Redesigning a minibinder against NADPH-dependent 7-cyano-7-deazaguanine reductase

The target is NADPH-dependent 7-cyano-7-deazaguanine reductase from Vesicomyosocius okutanii subsp. Calyptogena okutanii.

Target sequence: MSSQPNKNLKVFDNPNIERNFIIQINMPEFTCLCPKTGQPDFATLYLEYIADKVCIELKSLKMYIWSYRSKGEFHEAVTNKILDDLIQISNPRFMRLKAIFNVRGGIYTTIIAEYQQKNWTFKTKIDLQYQG

Starting binder: GEDTRRVLARFEIRDENGERHTLTLEDGVPKSIPLSVLKSPEMRAALEAVFGERAEEIIRRLQ

All structures here are predictions, and every change in binding is computed from them rather than measured.

The variant R10E+E12L+M43F+I59L leaves predicted affinity about where it starts. Binder positions 10 and 12, on the first strand, keep their backbone hydrogen bonds to target T110 and Y108. The new L12 also rests against target Y108, and F43, on the second helix, meets target I107 more fully than methionine does. Binder position 59 stays off the interface, and binder V7 loses contact with target A113. The added hydrophobic contact brings no net gain, so the starting design remains the template, the design on which the next variant is built.

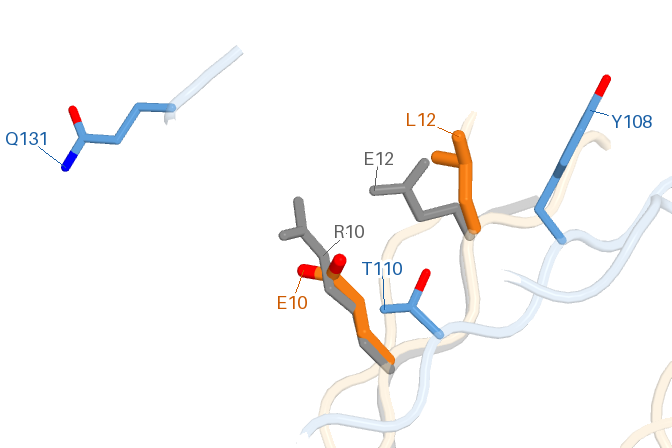
R10E and E12L near target Y108, T110 and Q131, with old side chains in gray, new ones in orange and target residues in blue. These views use one predicted model apiece and draw its polar contacts as dashes; the text follows the consensus of the predictions, so the two can differ.

R6M+L8I+R10E+F51Y is a better predicted binder and becomes the template. The three strand positions keep their backbone bonds to target E114, I112 and T110. Binder position 6 gives up its contact with target Y130, position 8 stops leaning on target I112, and binder R5 gains a contact with target Y115. On the second helix, Y51 lies against target E76 as the phenylalanine did, now with a hydroxyl that may suit an acidic neighbor. These contacts do not clearly explain the gain, and no single replacement can be credited.

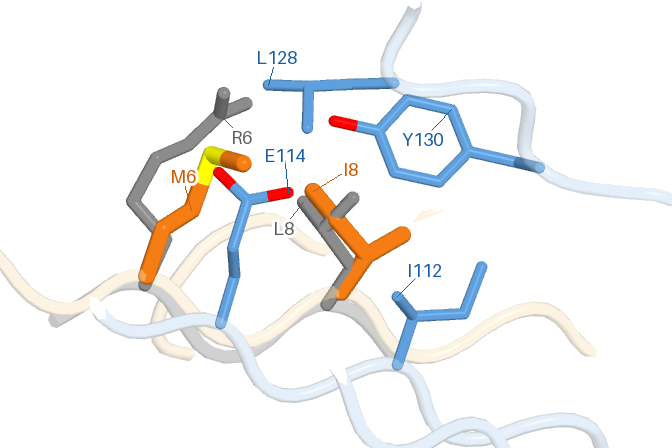
L8I and R6M with target I112, E114, L128 and Y130.

D3Q+F11W+E12W+E48M is predicted to weaken binding greatly, and the binder can no longer be placed reliably. In the template, the loop residue D3 hydrogen-bonds to target Y115 and the backbone of K118, binder F11 covers target I107 and T109, and binder E48 forms a salt bridge with target K36. Disturbing these polar links could be responsible, as could fitting two bulky tryptophans into the paired strand.

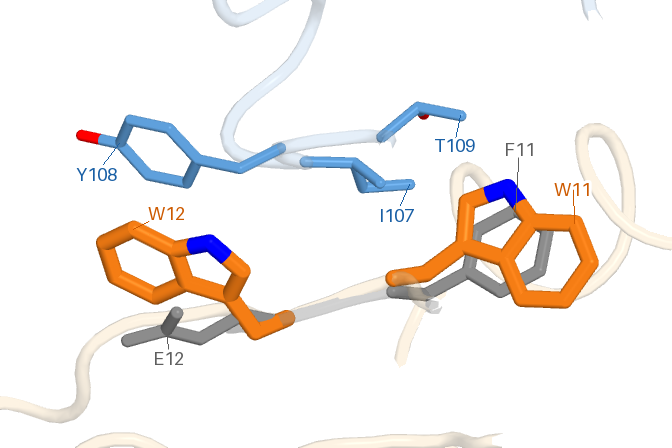
F11W and E12W beside target I107, Y108 and T109.

The reversion I8L is predicted to be tolerated, without advantage. Leucine keeps the backbone bond to target I112 and shifts the side-chain contact from target Y130 to I112. Either aliphatic residue seems to serve, which suggests that L8I was not essential to the earlier gain. The template keeps I8.

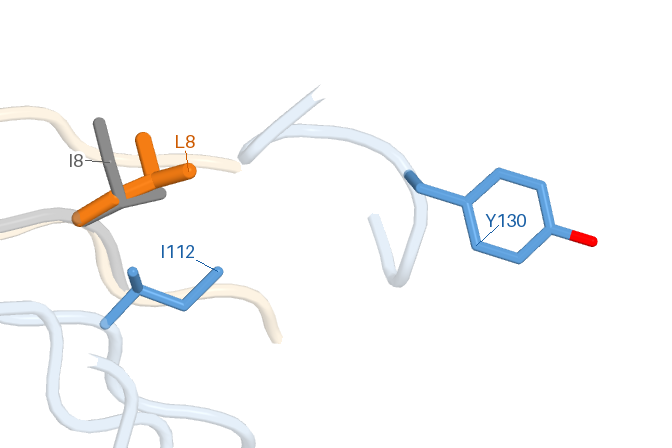
I8L with target I112 and Y130.

With E2W+D3Q+A9L+R54Y, predicted affinity is much lower, and no dependable bound arrangement emerges. Binder E2, A9 and R54 only graze the target in the template, whereas D3 makes specific hydrogen bonds. D3Q has now appeared in two large losses, but leucine at position 9 might also crowd target T110 and I111, so the cause stays open.

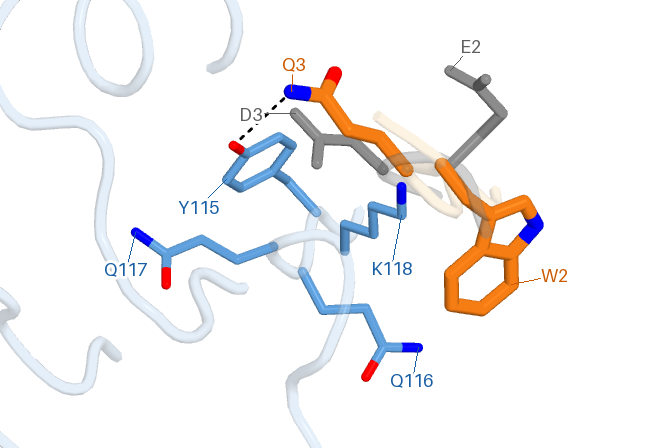
D3Q and E2W alongside target Y115, Q116, Q117 and K118.

E10T makes little difference to predicted binding and is not kept. Threonine holds the same backbone hydrogen bond to target T110 as glutamate. This strand position appears to contribute through its main chain, with no need for a negative charge.

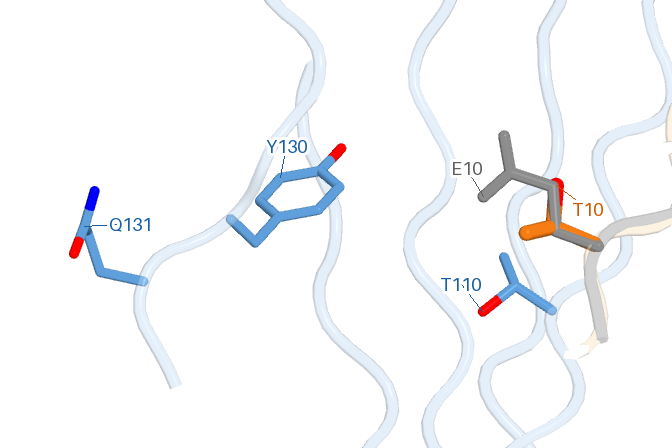
E10T near target T110, Y130 and Q131.

Another reversion, M6R, is predicted to be neutral. Arginine retains the backbone bond to target E114 and adds a salt bridge to it, while binder V50 loses contact with target T109. An ion pair often gains little once the cost of displacing water is paid, which may apply here. M6 stays in the template.

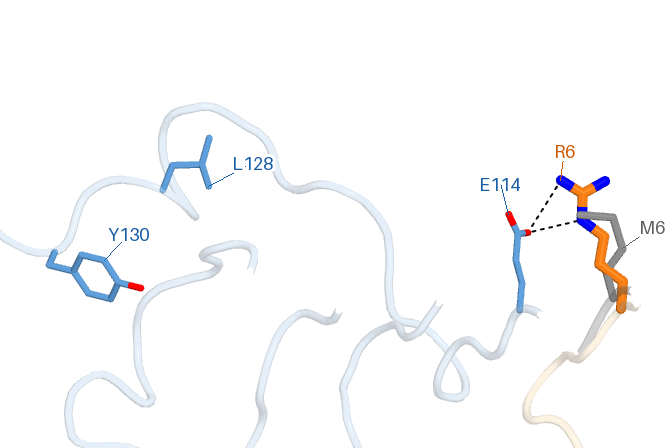
M6R with target E114, L128 and Y130.

M6K+A46M+E48M+R54Y is a far poorer predicted binder, with no trustworthy model of the complex. Lysine at position 6 is an unlikely cause, since arginine is tolerated there. More plausible causes lie on the second helix, where E48M removes the salt bridge to target K36 and A46M puts a long side chain where alanine already reaches target I107.

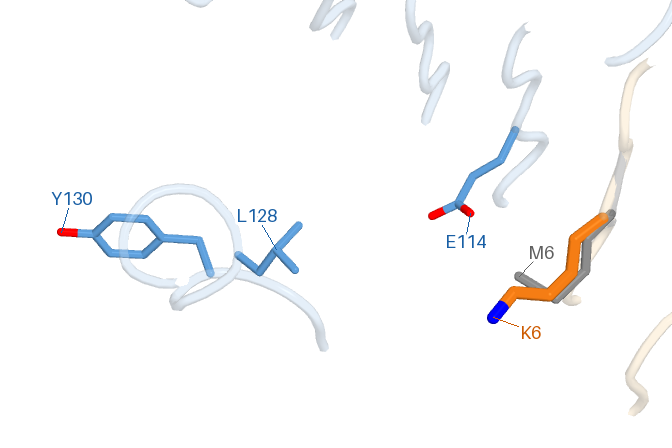
M6K beside target E114, L128 and Y130.

E2W+R5Y+E12F+V50D is predicted to be severely damaging, and the binder's position becomes uncertain. In the template, V50 nestles among target H75, E76, T109 and I111. Aspartate would bring a charge into that partly nonpolar site, next to an acidic residue. R5Y also removes the binder's salt bridge to target D84, and either change could contribute.

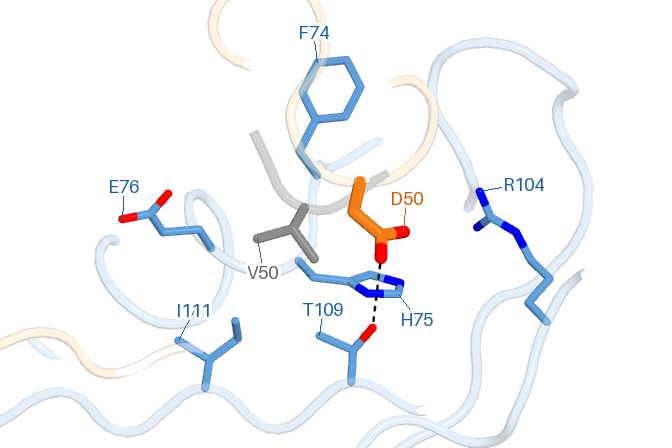
V50D among target F74, H75, E76, R104, T109 and I111.

P30A+M43F+L62A is predicted to strengthen binding, and all three replacements enter the template. Only position 43 makes steady contact, with an aromatic ring replacing flexible methionine against target I107. Elsewhere, binder V7 gains contact with target E76. The ring is a tempting explanation, but M43F was also part of the neutral first variant. Its effect may depend on context, or the alanines in the loop and third helix may act through the binder's own fold.

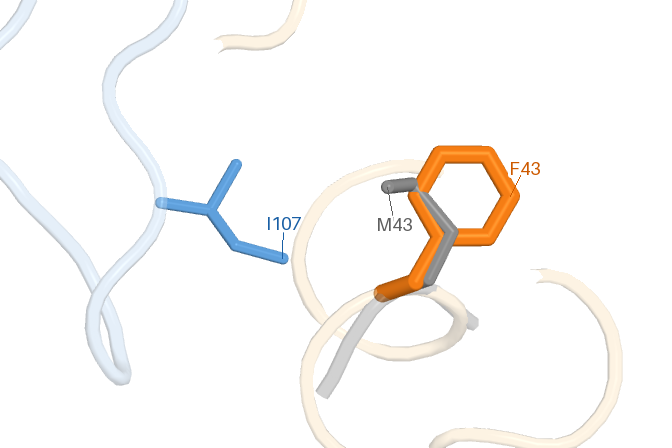
M43F next to target I107.

Predicted affinity is essentially unchanged by E2Q. Glutamine lies against target K118, which glutamate only brushes, but binder V7 loses its contact with target E76 and binder D27 comes close to that like charge. These small shifts may cancel, and the template keeps E2.

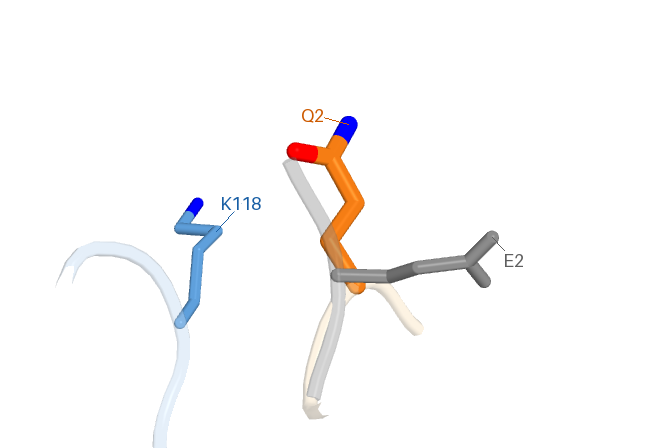
E2Q with target K118.

With I13L, predicted affinity is higher, and this variant becomes the template. Isoleucine at this end of the binder strand only skims target G106 and I107, whereas leucine settles against I107. As the sole replacement, it earns the credit. The two residues are the same size, so the gain probably comes from shape, with leucine branching farther from the backbone.

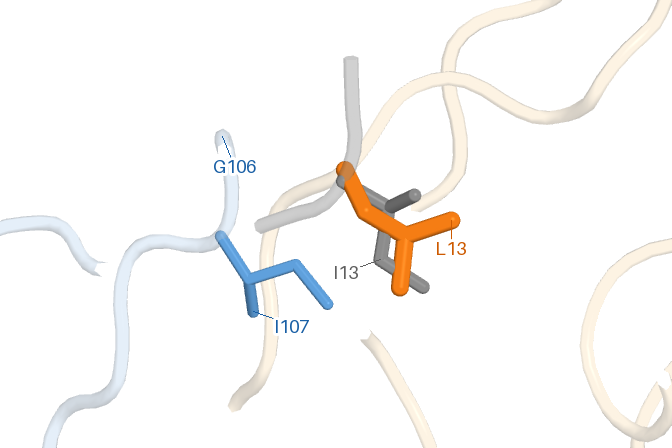
I13L beside target G106 and I107.

E48L+Y51F+G52R is predicted to weaken binding sharply, leaving no credible docking arrangement. The binder loses the charge that pairs with target K36 and the hydroxyl of the ring beside target E76. It also trades a loop glycine near target F74 for arginine, which could strain the turn after the second helix. The three effects cannot be separated.

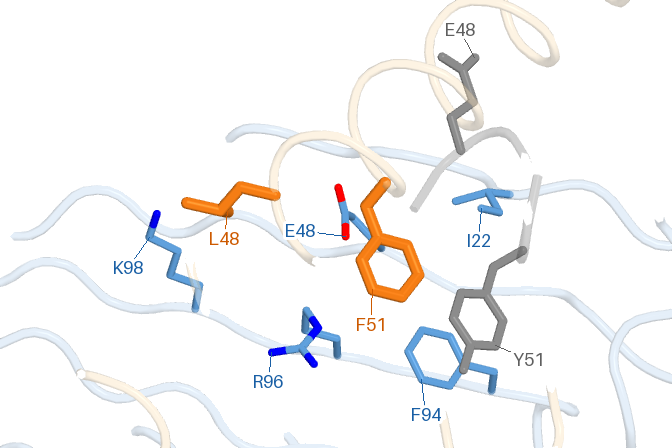
Y51F and E48L, with the old binder laid onto the new pose, near the target's I22, E48, F94, R96 and K98.

E2W+F11M+V50L is a much poorer predicted binder. Binder W2 remains at the margin, and L50 keeps the same target partners as valine. The clearest change is at position 11, where methionine hardly reaches target I107 and T109, the patch that phenylalanine covers. Binder V7 also loses contact with target E76 and N80. Loss of the ring is a likely contributor, although the larger L50 might also nudge the binder out of place.

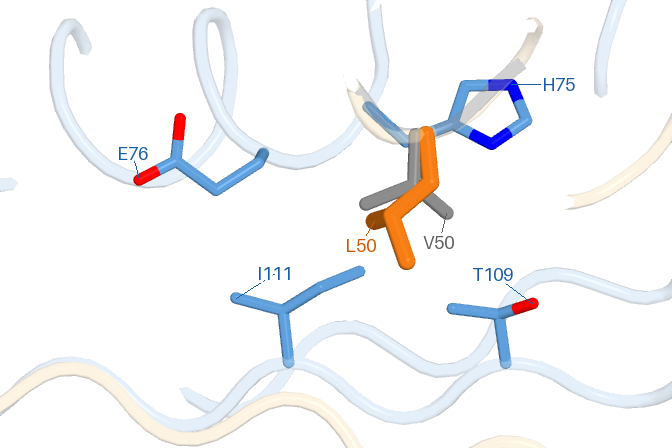
V50L with target H75, E76, T109 and I111.

Predicted affinity falls steeply with G1E+D3L+A49E. Binder position 1 stays peripheral, but leucine at position 3 cannot make aspartate's hydrogen bonds to target Y115 and K118. Binder E49 gains a salt bridge to target R104, yet on the same helix F43 loses contact with target I107, and V50 no longer presses against target E76. The new ion pair apparently cannot make up for these losses.

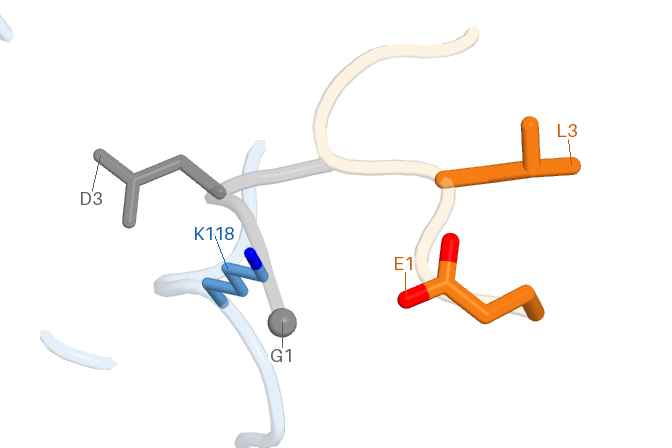
D3L and G1E near target K118, with the old binder laid onto the new pose.

D3K+E10R+G28P+Y51F is predicted to be highly damaging. Binder K3 makes only a backbone hydrogen bond to target Q116, in place of aspartate's network with target Y115, Q117 and K118. Binder R10 and F51 keep their positions' contacts with target T110 and E76. Charge reversal at position 3 is the most visible suspect, though P28, away from the interface, could distort its loop.

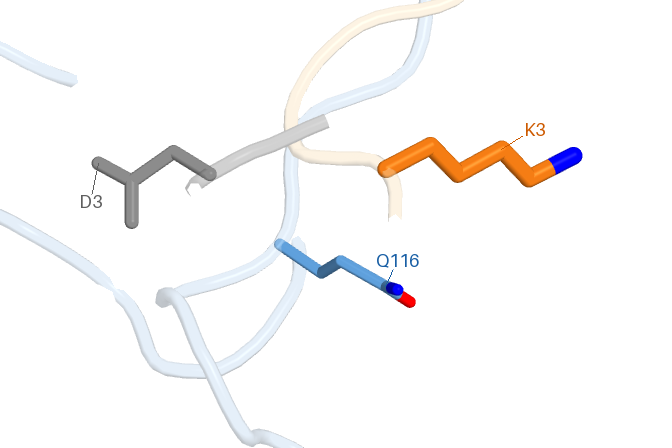
D3K near target Q116, with the old binder laid onto the new pose.

T4S+M6N+F11S gives a much lower predicted affinity. Binder S4 and N6 preserve the backbone bonds to target Q116 and E114. Binder S11 hydrogen-bonds to target T109 but gives up the ring's packing on I107 and T109. A small polar group is probably a poor substitute on this patch, and all three new residues also favor a strand less than those they replace. The template is unchanged.

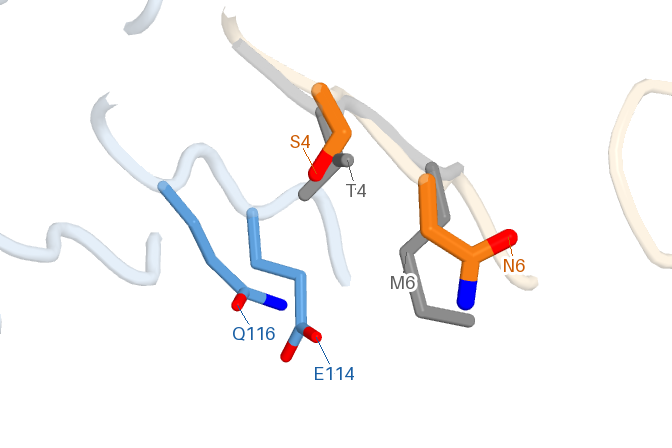
M6N and T4S with target E114 and Q116.

The best design is the template carrying R6M+L8I+R10E+I13L+P30A+M43F+F51Y+L62A. It is a far better predicted binder than the starting design, and its interface is modelled with confidence.

Final binder: GEDTRMVIAEFELRDENGERHTLTLEDGVAKSIPLSVLKSPEFRAALEAVYGERAEEIIRRAQ

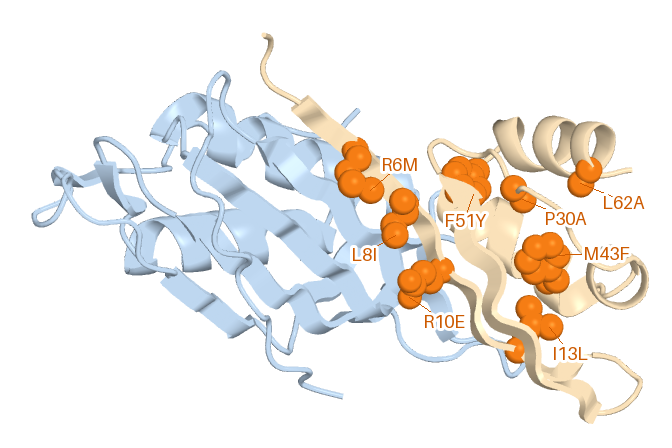
The whole final complex, with the target in pale blue, the binder in pale orange and side chains that differ from the start as orange spheres.

The predictions favor a binder strand whose positions 4, 6, 8, 10 and 12 pair through the backbone with target Q116, E114, I112, T110 and Y108. Some of these side chains have latitude: methionine or arginine at 6, isoleucine or leucine at 8, and glutamate or threonine at 10. Around target I107, the predictions favor a fitted hydrophobic cluster of binder F11, L13, F43 and A46, with L13 the only gain traced to a single replacement. Nearby, a compact nonpolar V50 on the binder sits against target H75, E76, T109 and I111, and the aromatic Y51 lies on target E76.

The favored polar anchors are binder D3 with target Y115 and K118, binder R5 with target D84, and binder E48 with target K36. Every variant that replaces binder D3, R5, F11, E48 or V50 is predicted to bind far more weakly, although each carries other replacements too. The predictions therefore argue against removing those charges, exchanging the phenylalanine at 11, or adding charge or bulk at 50, and they give no reason to expect that an extra salt bridge alone will strengthen binding.